The target is acylphosphatase from leotiomyceta, possibly a single domain of the protein.

Target sequence: MAKRLSFRVHGNVQGKSRISVLSPNQFKKKSNLQFRYYTRKKATSYGVTGWVRNTPNNKVEGEAQAEDDVLHKFMKDVESGPSHSTVDKVEKQETDVVDGETGFEVRR

Starting minibinder: SKEDKIEEILYMMLVKAKGHPEIELGIVILVDIHEQIVDEKSKKKKKKLKKKFKKSAKKFIKLLKKEIKNTNSEVAKDVLKLIKKLLKQ

Predicted structure:
Amino acid sequence: MAKRLSFRVHGNVQGKSRISVLSPNQFKKKSNLQFRYYTRKKATSYGVTGWVRNTPNNKVEGEAQAEDDVLHKFMKDVESGPSHSTVDKVEKQETDVVDGETGFEVRR
Amino acid sequence: SKEDKIEEILYMMLVKAKGHPEIELGIVILVDIHEQIVDEKSKKKKKKLKKKFKKSAKKFIKLLKKEIKNTNSEVAKDVLKLIKKLLKQ
């Protein structure tokens, strides 16, 4: 049975740099892009549909839909995040299933 | 959308440039301008930002070509192919 979650990721999703030529803002831009596409890549690999975006207050949010066991695996990957990120907490809320959704969109 | 395709190519460039900070910096400058383009509501300002993007991309291409000439960098070659693909969007 398909399930849909609305989620919001808290923590240092931008990651940590040991050595960086990037300004803090440049590093943030790089990290935000990486998190969005990490999430899309994971969603595509599991067949999860939905979307993801970065919020103005430096969070990641989205919606994800799949069979419950698949959705659980996907959410575990979101909680782990890409290399050099620190995910403190992922808020989740069940929402209504969207019929006929295909693909996983990176939004703005 | 064209904006989504450009963003995907920028991501692929970052993947290729892993461990190459000088090339990474060039890519992130383009990411910053692209995000300004995406967020801009004014058609006039958006057009100006797109010109800035192309100018910065041409400067980055010169840097990549110099790196290829000096070190035969495979990473710079791969990123060069991607930035050329991006500019055809």

Every structure and binding effect described here is computed rather than measured.

## Mutant 1

Glu24Asn with Glu35Arg is predicted to destabilize the complex severely. In the starting design, these helix 2 glutamates form salt bridges to the target, Glu24 with Lys30 and Glu35 with Lys29 and Arg36. The mutant has no reliable pose. Lost charge pairing is a plausible cause, though the edits cannot be separated.

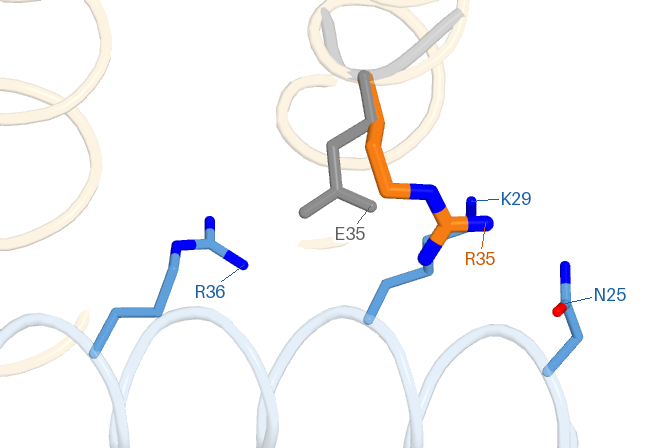
Glu35Arg overlaid on the earlier pose near target Asn25, Lys29 and Arg36, with the old side chain gray, the new orange and target residues blue. Each close-up shows one of several predicted models, with close polar atoms joined by dashes; the description keeps to bonds found in a majority of the models.

## Mutant 2

Ile83Val is modelled as roughly equivalent to the incumbent. Neither side chain at this helix 4 position keeps contact with the target. Binder Glu8 stops packing on target Tyr37, at no apparent cost.

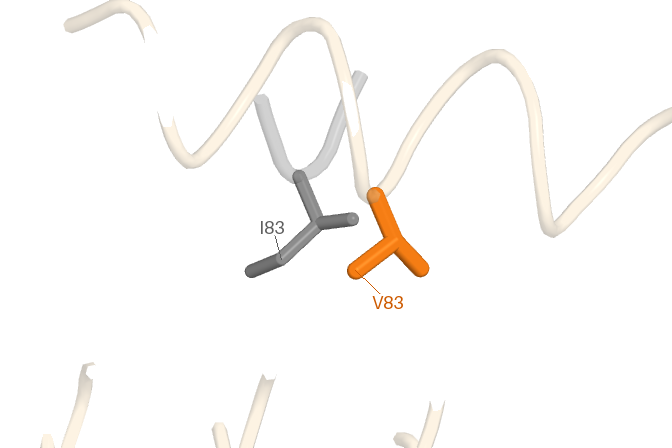
Ile83Val, with no target residue close enough to draw.

## Mutant 3

With Glu3Asp, predicted affinity about equals the incumbent's. Both acids only graze target Arg108 from helix 1, so shortening the side chain changes little.

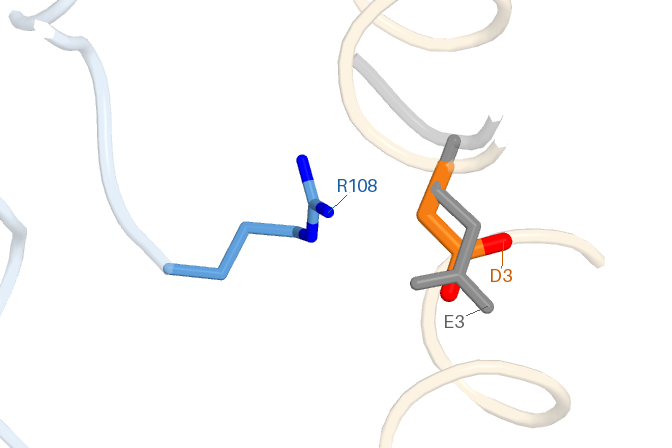
Glu3Asp beside target Arg108.

## Mutant 4

Glu24Trp is expected to bind far more loosely than the incumbent. A bulky, neutral ring replaces the acid that pairs with target Lys30, and no dependable pose remains. This edit alone does the damage, whether through lost charge, added bulk or both.

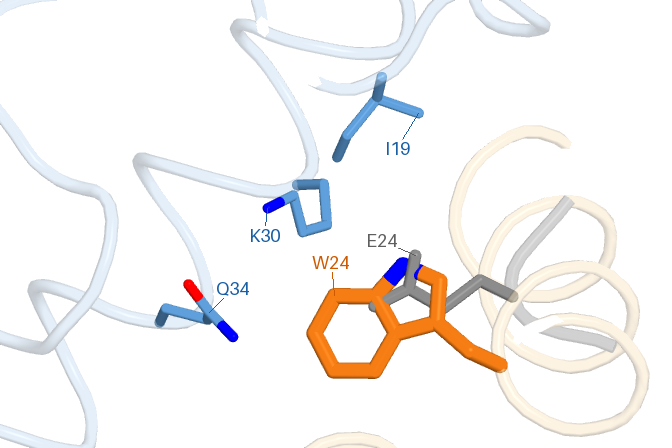
Glu24Trp near target Ile19, Lys30 and Gln34.

## Mutant 5

Glu8Asp with Tyr11Arg greatly destabilizes the predicted complex. On helix 1, Glu8 packs against target Tyr37, while Tyr11 covers target Leu33, Gln34 and Tyr37. The mutant cannot be placed with confidence. I suspect the arginine, which puts a charge on a largely hydrophobic patch, but it is not tested alone.

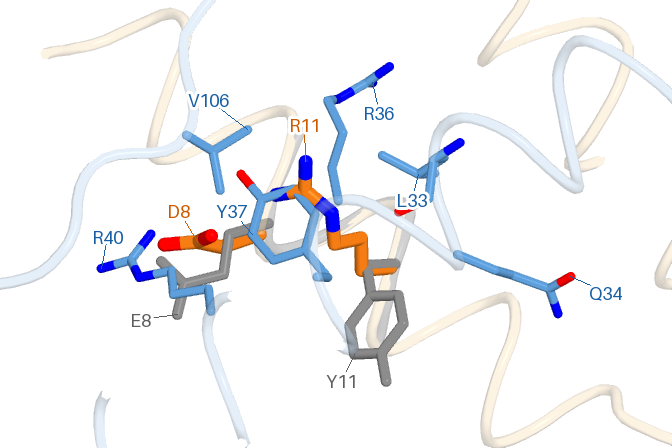
Tyr11Arg and Glu8Asp overlaid on the earlier pose near target Leu33, Gln34, Arg36, Tyr37, Arg40 and Val106.

## Mutant 6

Leu14Arg with Glu35Gln is computed to be far worse than the incumbent. Leu14, on helix 1, packs against target Lys30, where arginine would bring like charges together. Glutamine at binder position 35 cannot form salt bridges with target Lys29 and Arg36. Either change could explain why no convincing pose emerges.

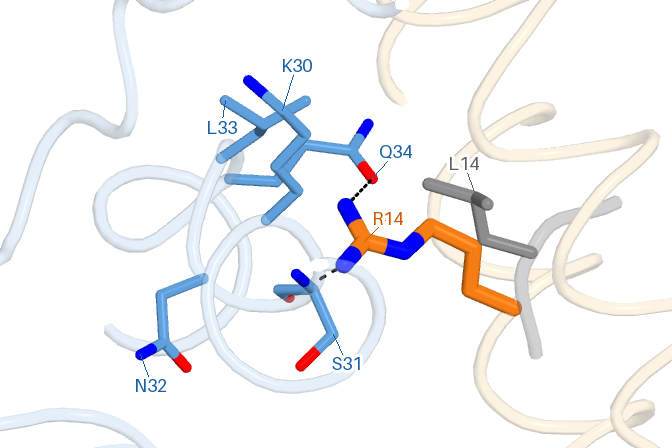
Leu14Arg near target Lys30, Ser31, Asn32, Leu33 and Gln34.

## Mutant 7

The predicted affinity of Glu7Trp with Leu25Tyr trails the incumbent's by a wide margin. Binder Glu7 packs on target Leu33 and pairs with Arg36, while binder Leu25 rests on the target's Val21 and Leu22 loop. The mutant's pose is uncertain, perhaps because one or both rings crowd the interface.

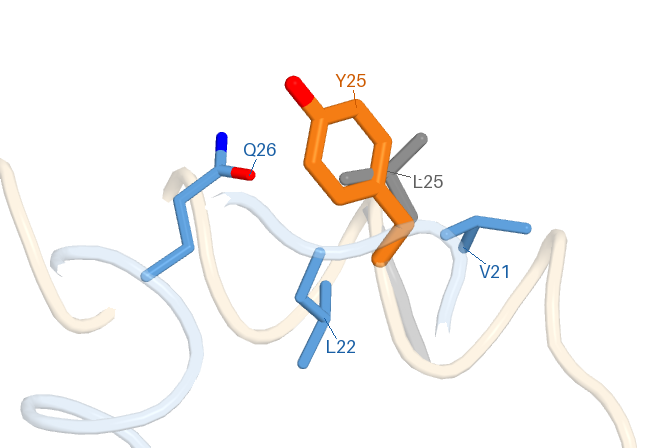
Leu25Tyr overlaid on the earlier pose near target Val21, Leu22 and Gln26.

## Mutant 8

Asp4Gln is predicted to bind more tightly and becomes the incumbent. This helix 1 position trades a salt bridge with target Arg108 for a hydrogen bond to the backbone of target Val106. Binder Glu7 leaves target Leu33 and hydrogen-bonds to Tyr37, while binder Glu8 pairs with target Arg40. The longer, neutral amide may let the helix seat better.

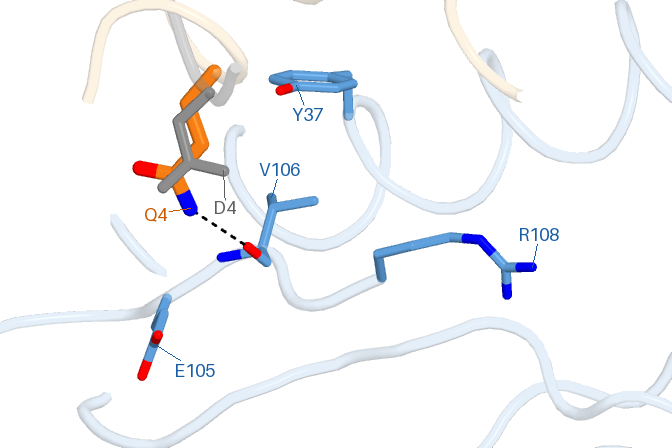
Asp4Gln near target Tyr37, Glu105, Val106 and Arg108.

## Mutant 9

Leu25Lys stabilizes the modelled complex and is carried forward. Lysine packs on target Val21 and Leu22 just as leucine does, presumably through its hydrocarbon stem. Binder Glu7 regains target Leu33 but loses its salt bridge with Arg36, and binder Glu35 loses its bridge with target Lys29. These contacts do not readily explain the gain.

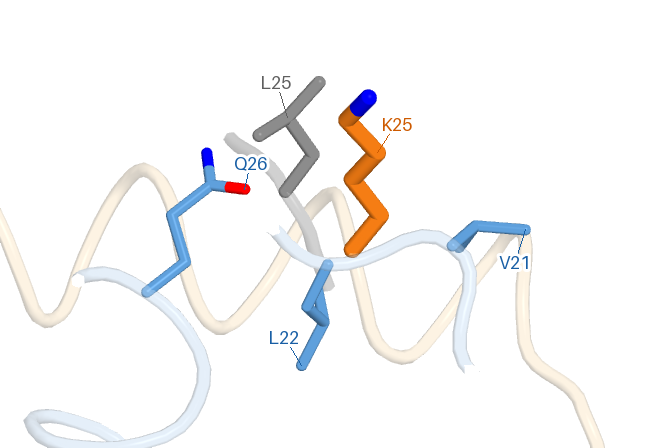
Leu25Lys near target Val21, Leu22 and Gln26.

## Mutant 10

Leu14Met is predicted to be worse than the incumbent. Methionine keeps the packing on target Lys30 and also reaches Leu33 and Gln34. Touching more does not help here, possibly because compact leucine fits better than a long, flexible chain.

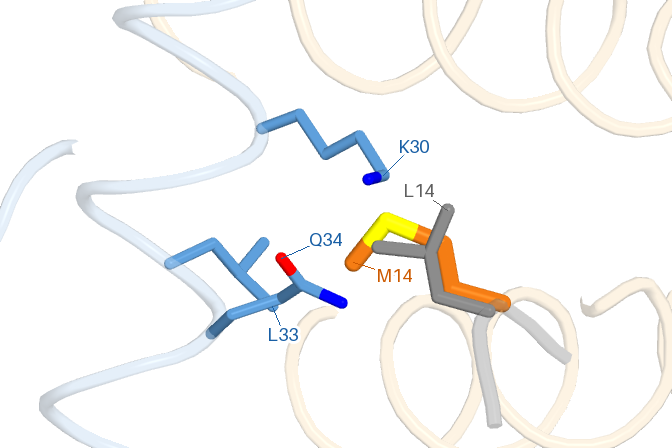
Leu14Met near target Lys30, Leu33 and Gln34.

## Mutant 11

With Glu3Asp and His34Asp, predicted affinity exceeds the incumbent's, and both edits are kept. His34, on helix 2, only brushes target Arg108, whereas Asp34 forms a salt bridge with it. Binder Asp3 adds a backbone hydrogen bond to that arginine.

Binder Glu7 now packs on Arg108 too and recovers target Arg36, while binder Glu35 exchanges target Arg36 and Arg108 for Lys29. Since Glu3Asp alone is neutral in the starting design, Asp34 is the likelier contributor, although the background differs.

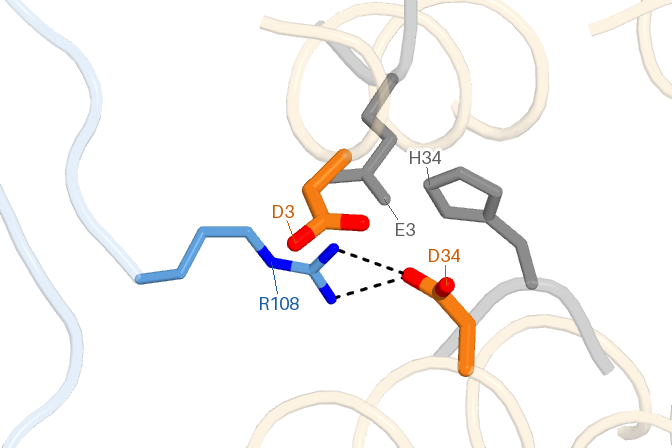
His34Asp and Glu3Asp around target Arg108.

## Mutant 12

Tyr11Asp, Glu22Lys, Asp34Pro and Glu35Gln together are expected to bind far more loosely, and they give no trustworthy pose. The binder loses its ring on target Leu33, Gln34 and Tyr37, along with the acids facing target Arg108 and Lys29. Proline may also distort helix 2. Binder Glu22 only skims target Val21, but no single edit can be blamed.

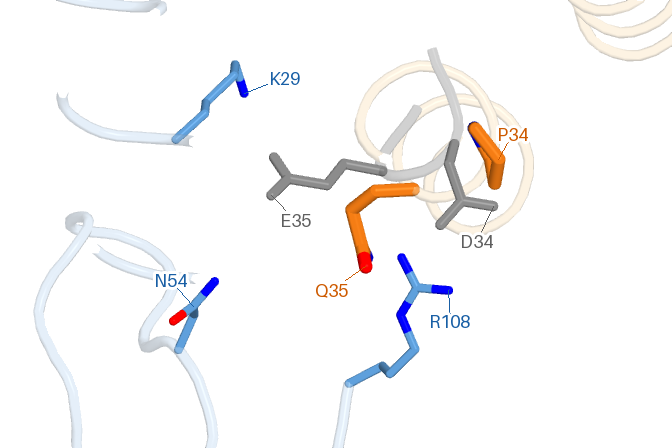
Glu35Gln and Asp34Pro overlaid on the earlier pose near target Lys29, Asn54 and Arg108.

## Mutant 13

Leu14Lys is predicted to destabilize the complex sharply, leaving no reliable pose. It replaces the leucine on target Lys30 with another positive charge, so repulsion is a reasonable guess. With the arginine and methionine mutants, this suggests the site prefers a compact, nonpolar side chain.

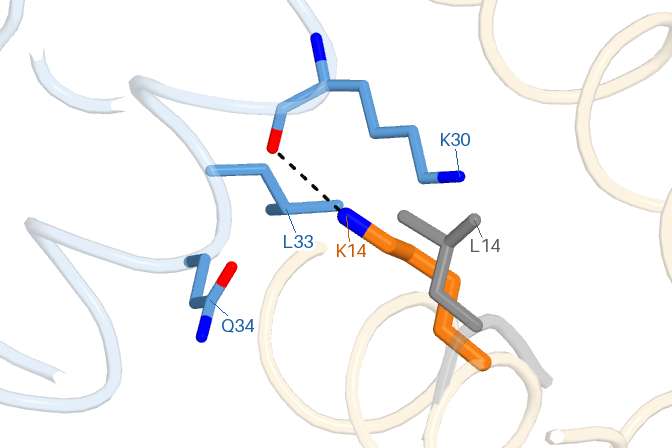
Leu14Lys near target Lys30, Leu33 and Gln34.

## Mutant 14

Asp3Glu, Gln4Asp, Tyr11Asn and Ile33Leu together are modelled as far worse than the incumbent. The first two restore the starting residues and give up hydrogen bonds to target Arg108 and Val106. Binder Asn11 still touches target Leu33 and Tyr37 but misses Gln34, and binder position 33 makes no lasting contact either way.

Binder Glu7, Glu8 and Asp34 also lose polar links to target Tyr37, Arg40 and Arg108, respectively. The damage is widespread and cannot be assigned to one edit.

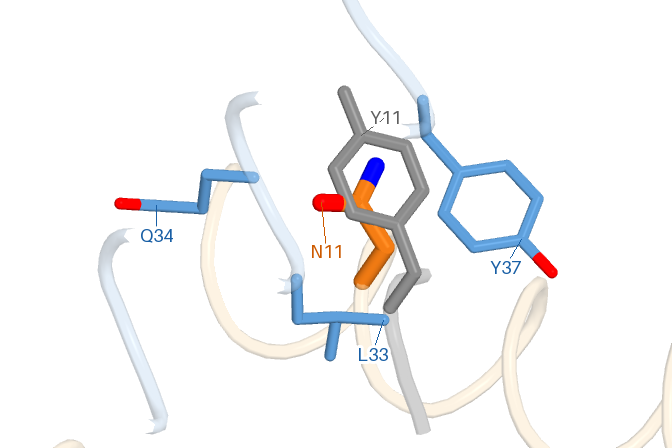
Tyr11Asn near target Leu33, Gln34 and Tyr37.

## Mutant 15

The computed affinity of Asp34Ser falls far below the incumbent's. Serine loses the salt bridge with target Arg108 and makes no stable contact of its own. Binder Asp39 picks up that arginine and other contacts rearrange, including the loss of binder Glu8's bridge to target Arg40. This single edit suggests that where the acid meets Arg108 matters.

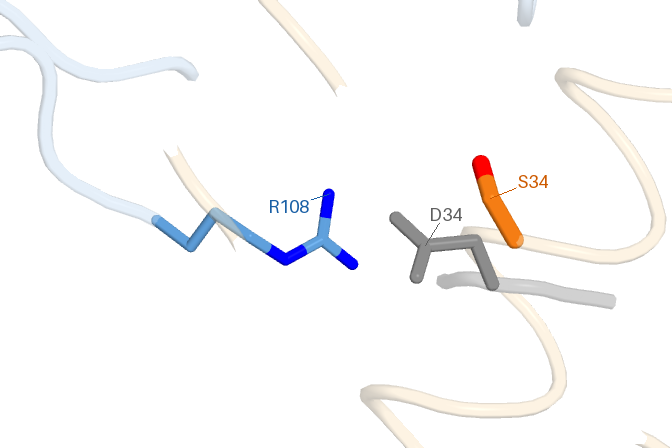
Asp34Ser beside target Arg108.

## Mutant 16

Glu7Ala with Glu24Met is predicted to bind much more weakly. Binder Ala7 still packs on target Tyr37 and Arg108, but loses Leu33, the hydrogen bond to Tyr37 and the salt bridges to Arg36 and Arg108. Binder Met24 packs on target Lys30 without pairing with its charge. That loss echoes Glu24Trp, though alanine may contribute as well.

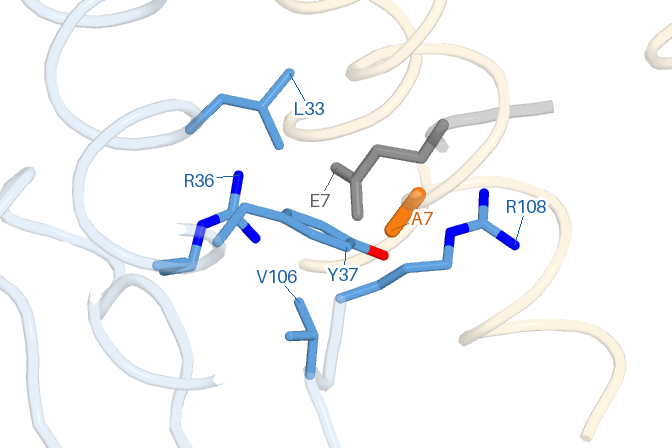
Glu7Ala near target Leu33, Arg36, Tyr37, Val106 and Arg108.

## Mutant 17

Glu7Ile, Val15Gln, Lys18Glu and Glu35Asp together stabilize the predicted complex, and this mutant becomes the incumbent. Binder Ile7 gives up glutamate's polar contacts and packs only on target Leu33, a natural hydrophobic partner. Binder Asp35 keeps the salt bridge to target Lys29 and adds a hydrogen bond to Asn54. Binder positions 15 and 18 have no persistent contact before or after.

Binder Asp3 now forms a salt bridge with target Arg108, and both it and Asp34 pack against that arginine, while binder Tyr11 loses target Gln34. Credit belongs to the group, but Glu7's salt bridges are evidently dispensable in this setting.

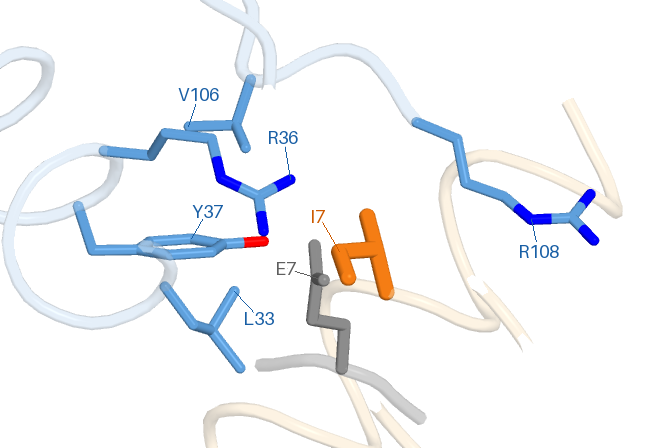
Glu7Ile near target Leu33, Arg36, Tyr37, Val106 and Arg108.

## Mutant 18

Glu8Asp, Tyr11Trp, Val28Ala and Asp35Lys together are computed to be far worse than the incumbent, and the pose shifts. Binder Asp8 gains a salt bridge to target Arg40, and binder Trp11 covers target Leu33, Gln34 and Tyr37. However, binder Ala28 loses valine's packing on target Leu22, Gln26 and Lys30, and binder Lys35 abandons target Lys29 and Asn54 for Gln14.

Binder Leu14 and Glu24 also stop packing on target Lys30, and binder Pro21 leaves target Val21. Helix 2 seems to lose its seat, though no edit is isolated.

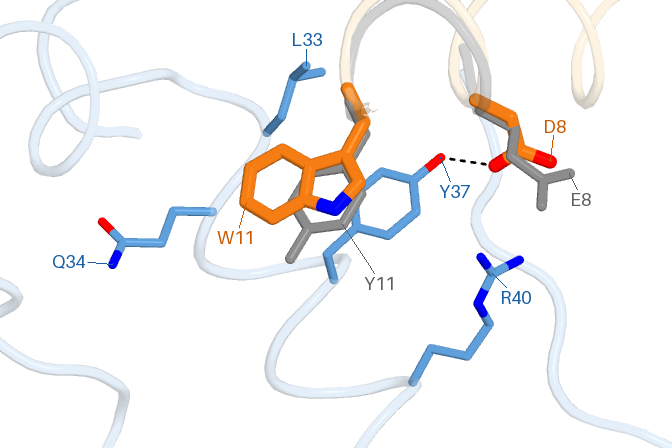
Tyr11Trp and Glu8Asp near target Leu33, Gln34, Tyr37 and Arg40.

## What this target wants

The best design is mutant 17, which has a confidently modelled interface and is predicted to bind far better than the start. It carries Glu3Asp, Asp4Gln, Glu7Ile, Val15Gln, Lys18Glu, Leu25Lys, His34Asp and Glu35Asp.

Final sequence: SKDQKIIEILYMMLQKAEGHPEIEKGIVILVDIDDQIVDEKSKKKKKKLKKKFKKSAKKFIKLLKKEIKNTNSEVAKDVLKLIKKLLKQ

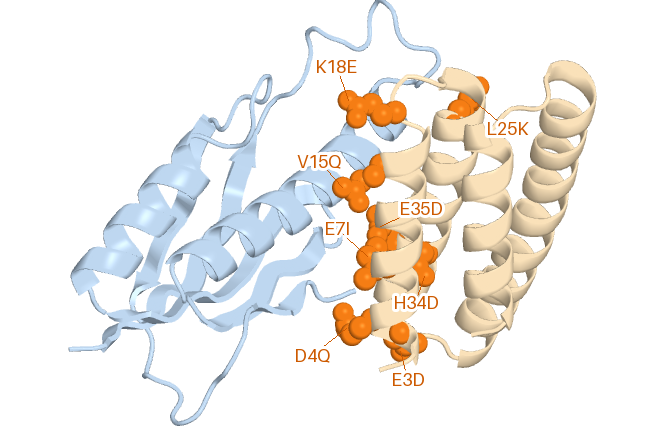
The final complex, with the target pale blue, the binder pale orange and side chains that differ from the start as orange spheres.

The predictions favor acids placed against the target's basic residues: binder Glu24 at Lys30, Asp32 and Asp35 at Lys29, and Asp3 and Asp34 at Arg108. Single edits support positions 24 and 34 most directly, while Asp32 is never varied.

They also favor close packing, with binder Ile7, Tyr11 and Val31 on target Leu33, Tyr11 also on Tyr37, and binder Leu14 and Val28 on target Lys30. Every replacement of Tyr11 fares badly, though always alongside other edits. At binder position 4, neutral glutamine beats aspartate and ends up against target Glu105. At position 25, lysine beats leucine on target Val21 and Leu22, so positive charge is acceptable there.

The predictions argue against lysine or methionine at binder position 14, against removing the acids at 24 and 34 and, less directly, against losing the acid at 35. Extra contacts alone are no guarantee of a better design.